The starting design is an antibody Fv that sits against loops and helices of its target, the Rho GTPase-activating protein gacX of Dictyostelium discoideum.

Starting design: VH: QVQLVQSGAEVKKPGASVKVSCKASGYTFTDYAMHWVRQAPGQGLEWMGYIDPSDSYTKYNEKFKGKATMTSDTSASTAYMELSSLRSDDTAVYYCARVYDSWEGYFDYWGQGTTVTVSS VL: DIVMTQSPSTLSASVGDRVTITCKASQSIYSYVAWYQQKPGKAPKLLISDASSLESGVPSRFSGSGSGTEFTLTISSLQPDDFATYFCQQYNDYPWTFGQGTKLEIK

Target: STVEEVNIPLFLHNGFKYIIQHGLGIEGIFRIAGTKDKVKQLQMQLDKGENIDYDASKVDPVDLADLMKIYFRELPDCLLQSDQYDHFISLLTLDRLGQIQKLRELVSSLRPENREMLKQLIWFLGRIAVNSTTNKMSEENLGLVWGPNLLWKGGKAVSTTDMMELMAGAGKIKLIVTLLIEEQEHVF

Co-folded model of the target and the binder:
């Protein structure tokens, strides 16, 4: 009934807030790379269980954006669940209405902690996209950069053909994440 | 098999411009930025910047702002770099390059290079 | 800009020798260094990323090490194919920068 009992990591919650306060106007936020050693230092703090006071440390929102992407990329399984990869990709064969309906079904079938984290992330990405005239990060641009961090196929690439399929799938994953952002009111 | 094929050598006079092309194959062109790297004769390598073909976003090394203009044609899977107001010190080999992972900054896919010679 | 300084600029060595090339960064860059091999008239070829990760297809006689500000490329037993120019590159922060190169010559 209430979603207050399913929480996301504190660093993400506070990170979303910090970027909304300081980063919505940054051209290329999530697209441009941060300073990698500074991002690594933040990651090491997080891994040690240290709280990061983003305001007190004057964290560059671009560095924090990279930290967030790294967090999702390093999850033991991707947020959208690798065993659902083919189901997500197959929705692209449907018309728009069918895509939205299938996407809602797939999202509702995610583990509750994954679904809640996805909902808050997609809401946050929507806030960035609303400011795309300034930051140049439309829903499609965000879909491109976030896709590889949220969904990948399980199993191992064992041939050149498998590697080509993995590379070709990146464009499809972009479309799925774009749809999540654009249609979040109908999906969640 | 990722492949980057560049246009042929160019000889230009000072003050002219030149447009180098880089045709990509073996991957989805709009999923990865195309970088440009310069090497003057007998010298090291210099990163010039990149273009993101998905929306034509560009990022330039400040040293080359105003000198280089990067564009792309997604229907032809081709990136371009135009050098304006050529001077003799623009003589170099120009490479296009792509990273293996779009989030990394090292290059394992390179074009063969295009020699631009500026002489009077 | 982060300056990458290579040493030596030129190295003369014989087949079978062990050689080491050093690259020093003007500030800490953790492990965000790549190494390239370039032969005359050819594009650079990636050898190593992340200071020590060997690229697929690169012979195991090549190795990289270092962190922070000082990095090394080592060739354990030179082969005739290894005589080339070698570059380090940092990708910690923009603009990405390369060392000036080390020319490895046969002696």
């Amino acid at each position: 009934s209430t979603v207050e009992e399913v929480n996301i990591p504190l660093f993400l919650h506070n990170g979303f807030k910090y970027i909304i306060q300081h980063g919505l106007g940054i051209e290329g936020i999530f697209r441009i790379a941060g300073t990698k050693d500074k991002v690594k230092q933040l990651q090491m703090q997080l891994d040690k269980g240290e709280n990061i006071d983003y305001d007190a440390s004057k964290v560059d929102p671009v560095d924090l954006a990279d930290l967030m992407k790294i967090y999702f990329r390093e999850l033991p399984d991707c947020l959208l669940q690798s065993d659902q990869y083919d189901h997500f990709i197959s929705l692209l064969t449907l018309d728009r209405l069918g895509q939205i309906q299938k996407l809602r079904e797939l999202v509702s079938s995610l583990r509750p902690e994954n679904r809640e984290m996805l909902k808050q992330l997609i809401w946050f990405l929507g806030r960035i996209a609303v400011n795309s005239t300034t930051n140049k990060m439309s829903e499609e641009n965000l879909g491109l950069v976030w896709g590889p961090n949220l969904l990948w196929k399980g199993g191992k690439a064992v041939s050149t053909t498998d590697m080509m399929e993995l590379m070709a799938g990146a464009g499809k994953i972009k479309l799925i994440v774009t749809l999540l952002i654009e249609e979040q009111e109908h999906v969640f | 098999q990722v492949q980057l094929v560049q246009s042929g050598a160019e000889v230009k006079k000072p003050g002219a411009s030149v447009k180098v092309s880089c045709k990509a194959s073996g991957y989805t062109f709009t999923d990865y930025a195309m970088h440009w790297v310069r090497q003057a004769p007998g010298q090291g390598l210099e990163w010039m910047g990149y273009i993101d073909p998905s929306d034509s976003y560009t990022k330039y090394n400040e040293k080359f702002k105003g000198k280089a203009t990067m564009t792309s044609d997604t229907s032809a899977s081709t990136a371009y770099m135009e050098l304006s107001s050529l001077r003799s010190d623009d003589t170099a080999v120009y490479y296009c390059a792509r990273v293996y992972d779009s989030w990394e900054g090292y290059f394992d896919y390179w074009g063969q290079g295009t020699t631009v010679t500026v002489s009077s | 800009d982060i300056v990458m300084t290579q040493s030596p600029s030129t190295l003369s060595a014989s087949v079978g020798d062990r050689v080491t090339i050093t690259c020093k960064a003007s500030q800490s860059i953790y492990s965000y260094v790549a190494w390239y091999q370039q032969k005359p008239g050819k594009a650079p070829k990636l050898l190593i990323s992340d200071a020590s990760s060997l690229e697929s297809g690169v012979p195991s006689r090549f190795s990289g090490s270092g962190s922070g500000t000082e990095f090394t490329l080592t060739i354990s037993s030179l082969q005739p194919d290894d005589f080339a120019t070698y570059f380090c590159q940092q990708y910690n922060d923009y603009p990405w920068t390369f060392g000036q190169g080390t020319k490895l010559e046969i002696k």

Every structure and binding change described here comes from computational prediction, not measurement. Binder residues carry H: or L: for the heavy or light chain, target residues have no prefix, and numbering runs sequentially along each chain.

H:D52 and H:D55 form salt bridges with R31, while H:Y57 lies against E27, R31 and I32. H:W103 hydrogen-bonds through its backbone to K36 and leans on R73. The light chain covers A33, T35, K36, D37 and K40. Each variant is made from, and compared with, the best design so far, called the parent sequence.

The first variant changes Y to W at position H:32, which grazes M167, and Y to D at H:57. Would you regret ordering it? Probably; predicted binding gets far worse. Neither new residue can be placed reliably, so contacts offer no explanation. Trading a packed ring for an acid near E27 may contribute.

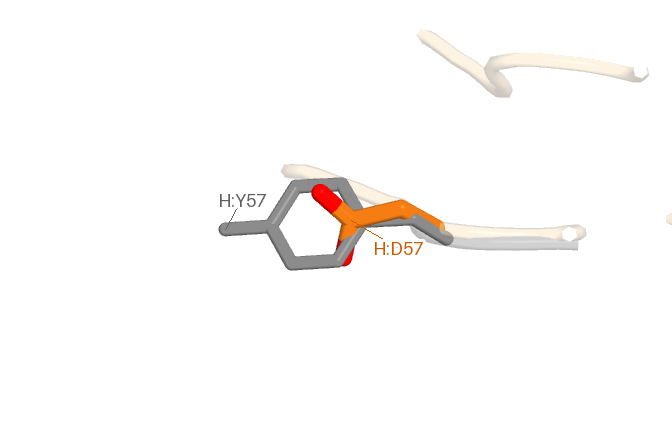
Y to D at H:57, with the old side chain gray and the new one orange; target residues, blue in close-ups, are too distant to appear here. Each close-up shows one of several predicted models, with close polar atoms joined by dashes; a bond that most other predictions lack is treated as absent in the text.

What verdict would you give K to R at H:59, Y to S at L:30 and D to S at L:93? The lysine has no stable partner, the tyrosine rests on K40, and the aspartate hydrogen-bonds to T35. Neutral; predicted binding is about flat. The binder shifts, losing the T35 hydrogen bond and the H:D52 salt bridge, perhaps offset by H:D55 meeting L144.

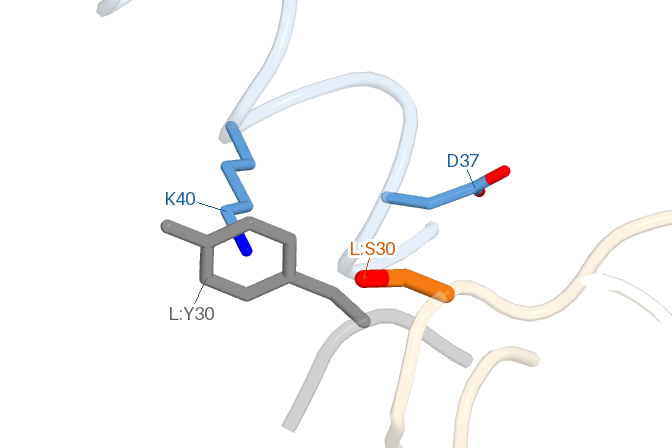
Y to S at L:30, with target D37 and K40.

H:D31 brushes L144, M167, A170 and G171. Is D to T at this position deleterious? No, it is predicted to be neutral. Threonine skims only L144, suggesting that those glancing contacts matter little in this pose.

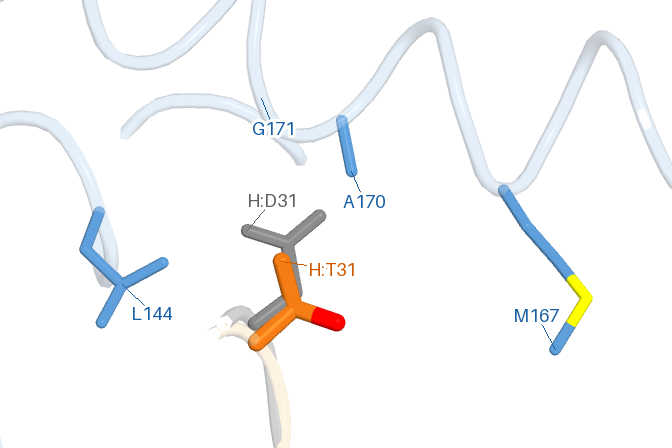
D to T at H:31, with target L144, M167, A170 and G171.

Would Y to S at L:30, against K40, plus D to E at L:93, bonded to T35, disrupt binding? No, the pair enhances predicted binding, and this becomes the parent sequence. L:S30 hydrogen-bonds to K40, while L:E93 rests on T35 without a hydrogen bond. A small polar partner may suit K40, although the same serine made no such bond in the earlier, neutral combination.

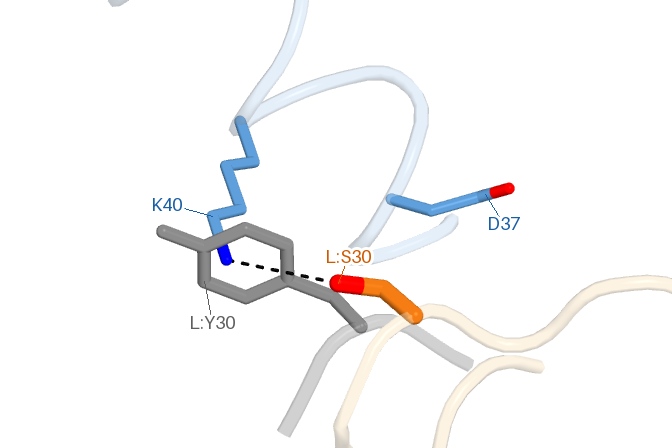
Y to S at L:30, with target D37 and K40.

Any binding penalty from A to W at H:33, which has no lasting contact, together with E to S at L:93, which touches T35? None; it is a predicted bonus, and both are carried forward. H:W33 lies against R31 and V145, and L:S93 still meets T35. The binder resettles, forming salt bridges from H:D31 to K174 and from H:D101 to R73. The indole plausibly fills space that alanine leaves empty, though the substitutions are not tested separately.

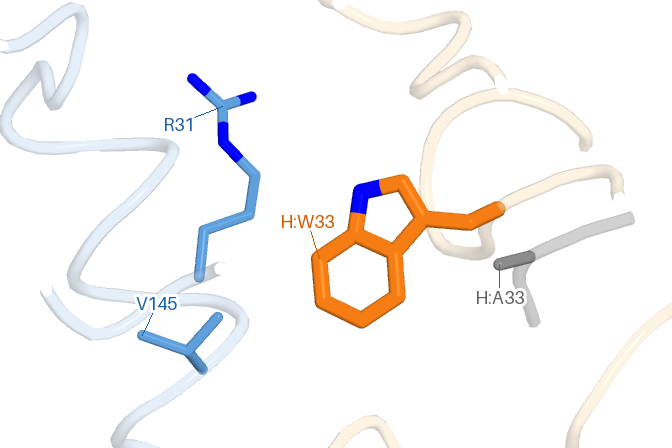
A to W at H:33, with target R31 and V145.

H:K59 now just reaches I32. Is K to Y here expected to enhance or reduce affinity? It is expected to reduce it greatly. Tyrosine settles on I32, but the binder moves, parting H:W33 from R31, H:Y57 from E27 and H:D31 from K174. In these surroundings, the ring seems to fit only at the expense of other contacts.

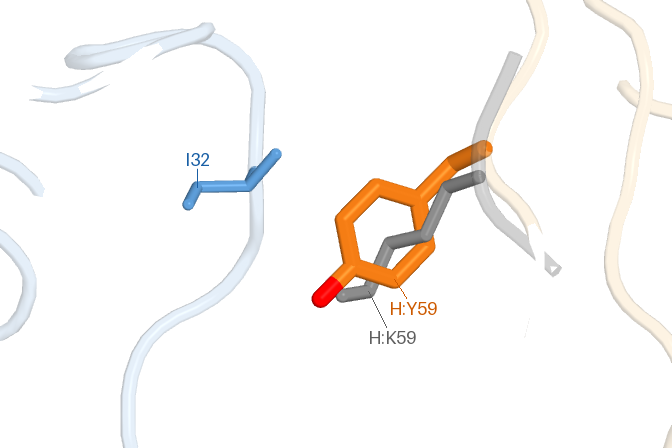
K to Y at H:59, with target I32.

The next variant changes S to D at H:102 and E to D at H:104, both without steady partners, plus S to D at L:30, bonded to K40, and S to T at L:93, against T35. Is this an order you would regret? Probably; modelled binding gets worse. L:D30 bridges to K40 and L:T93 hydrogen-bonds to T35, but the pose changes and H:D31 and H:D52 lose their salt bridges. Those losses may outweigh the local gains.

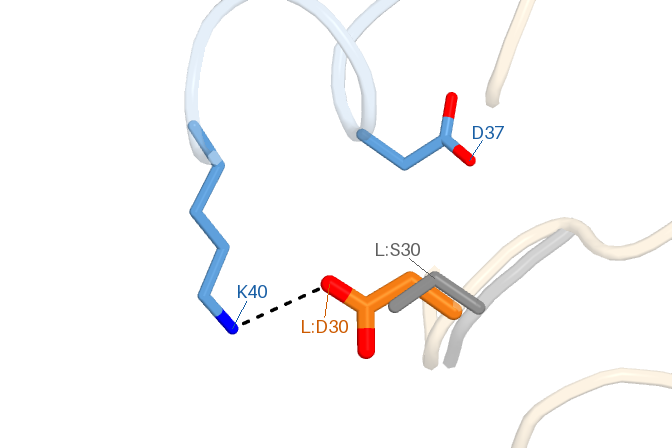
S to D at L:30, with target D37 and K40.

How would you judge K to Y at H:59, beside I32, combined with G to A at H:105, which makes no regular contact? Unfavourable; predicted binding falls sharply. Tyrosine again meets I32 while the same contacts with R31, E27 and K174 disappear. The alanine finds no partner and apparently offers no rescue.

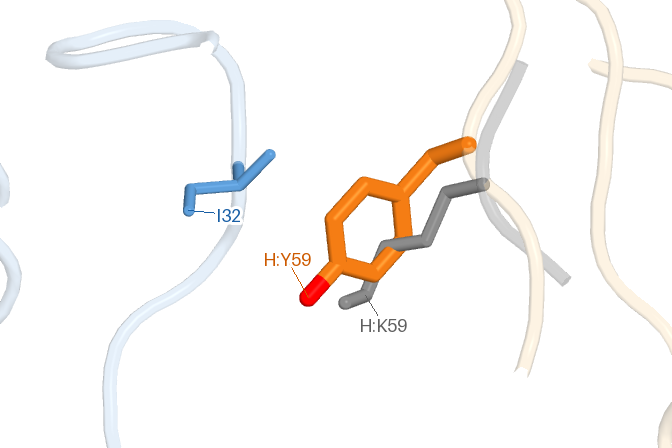
K to Y at H:59, with target I32.

Now take W to A at H:33, Y to W at L:94 and W to Y at L:96. The first residue covers R31 and V145, the second hydrogen-bonds to the backbone of target A33, and the third has no consistent contact. Is the set deleterious? Yes, strongly so in the prediction. L:W94 keeps the backbone bond, but H:A33 and L:Y96 engage nothing and the binder shifts. Removing the heavy-chain indole is a plausible cause, though not an isolated one.

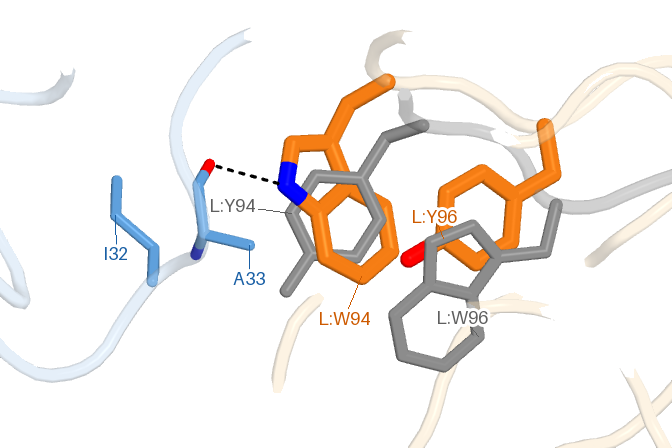
Y to W at L:94 and W to Y at L:96, with target I32 and A33.

Would W to A at H:33 disrupt binding in different company, with S to R at L:28, which grazes D37, and S to E at L:30, which bonds to K40? Yes, predicted binding is weakened. L:E30 forms a salt bridge with K40, but the indole's packing is gone, as are the bridges to K174 and R73. One new charge pair seems unable to repay that.

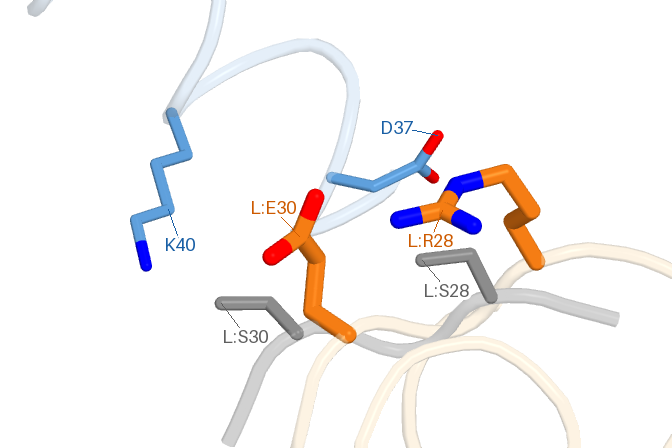
S to E at L:30 and S to R at L:28, with target D37 and K40.

H:Y50 lightly touches R31 and I32, and H:K59 skims I32. Any penalty from Y to W at H:50 with K to Y at H:59? None; computed binding improves, making this the parent sequence. H:W50 presses on R31 and H:Y59 on I32, while H:Y57 gains a hydrogen bond to E27 and H:D55 regains one to N141. Since H:Y59 alone is harmful, H:W50 probably lets it fit without dislodging the binder.

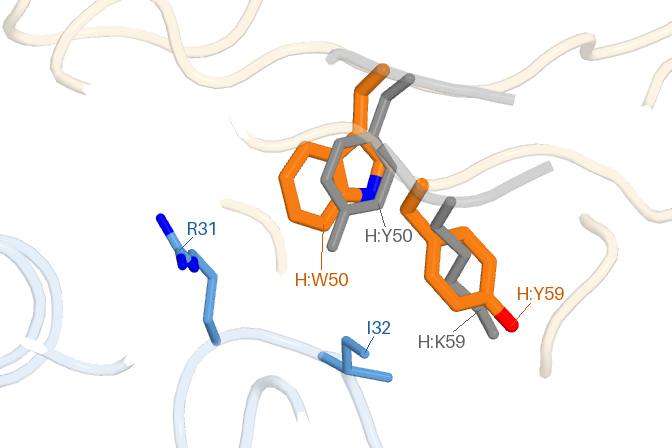
Y to W at H:50 and K to Y at H:59, with target R31 and I32.

H:W103 now nestles among K36, V39, D66 and I70. Should W to Y here raise or lower affinity? It is expected to lower it. Tyrosine keeps the backbone bond to K36 but no longer reaches V39, suggesting that this patch needs the larger ring.

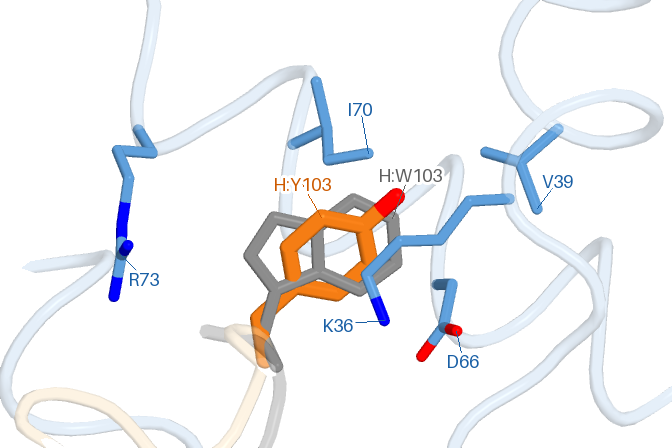
W to Y at H:103, with target K36, V39, D66, I70 and R73.

Would you regret pairing S to D at H:102, still without a partner, with S to D at L:30, bonded to K40? Probably; predicted binding worsens. L:D30 bridges to K40, but the binder moves and H:W33 leaves R31 and V145. The added charge may favour a poorer overall placement.

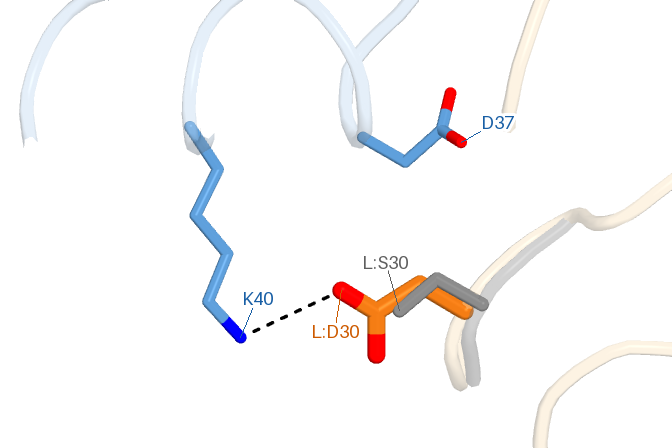
S to D at L:30, with target D37 and K40.

What is your verdict on S to D at H:102 with G to A at H:105, where neither original residue holds the target? Unfavourable; computed binding goes down. Both new side chains merely brush K36, and H:S54 replaces H:D55 in bonding to N141. The contacts do not clearly explain the decline.

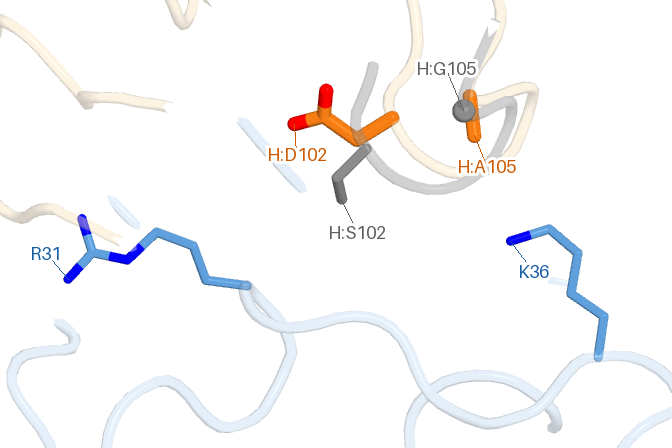
S to D at H:102 and G to A at H:105, with target R31 and K36.

Is W to Y at H:33, over R31 and V145, deleterious? Yes, though the predicted loss is slight. Tyrosine stays on R31 and hydrogen-bonds to its backbone but gives up V145, so the indole's hydrophobic reach appears to be worth a little more.

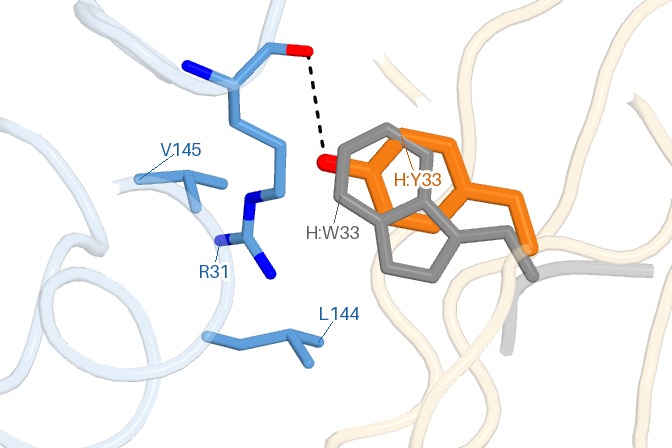
W to Y at H:33, with target R31, L144 and V145.

The best design overall carries A to W at H:33, Y to W at H:50, K to Y at H:59, Y to S at L:30 and D to S at L:93. It is predicted to bind far better than the start, with a confidently modelled interface.

Final design: VH: QVQLVQSGAEVKKPGASVKVSCKASGYTFTDYWMHWVRQAPGQGLEWMGWIDPSDSYTYYNEKFKGKATMTSDTSASTAYMELSSLRSDDTAVYYCARVYDSWEGYFDYWGQGTTVTVSS VL: DIVMTQSPSTLSASVGDRVTITCKASQSISSYVAWYQQKPGKAPKLLISDASSLESGVPSRFSGSGSGTEFTLTISSLQPDDFATYFCQQYNSYPWTFGQGTKLEIK

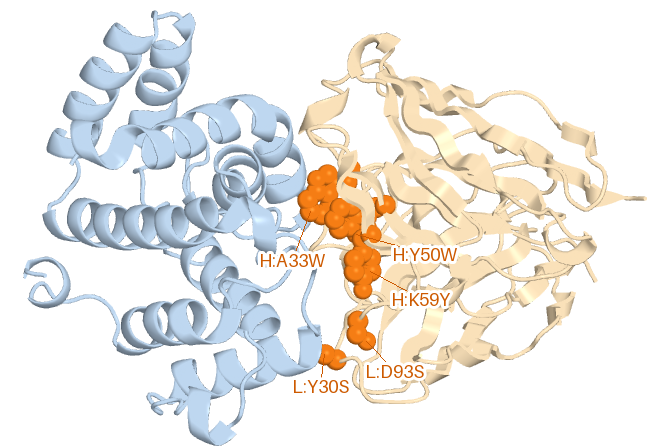
The final complex, with the target pale blue, the binder pale orange and side chains that differ from the start as orange spheres.

Against gacX, the predictions favour surrounding R31 and I32 with aromatic rings: tryptophans at H:33 and H:50, and tyrosines at H:57 and H:59. Aspartates supply the charge pairs, H:D52 and H:D55 with R31, H:D31 with K174, and H:D101 with R73. Around K36, the interface rests on H:W103, L:Y32, L:Y91 and the hydrogen bonds of L:N92, with small polar serines accommodated at L:30 and L:93.

The predictions argue against shrinking H:W33 or H:W103, and against introducing H:Y59 without H:W50. Acids at H:57, H:102 or L:30 appear only in combinations that fare worse, so they merit caution even where they add a salt bridge.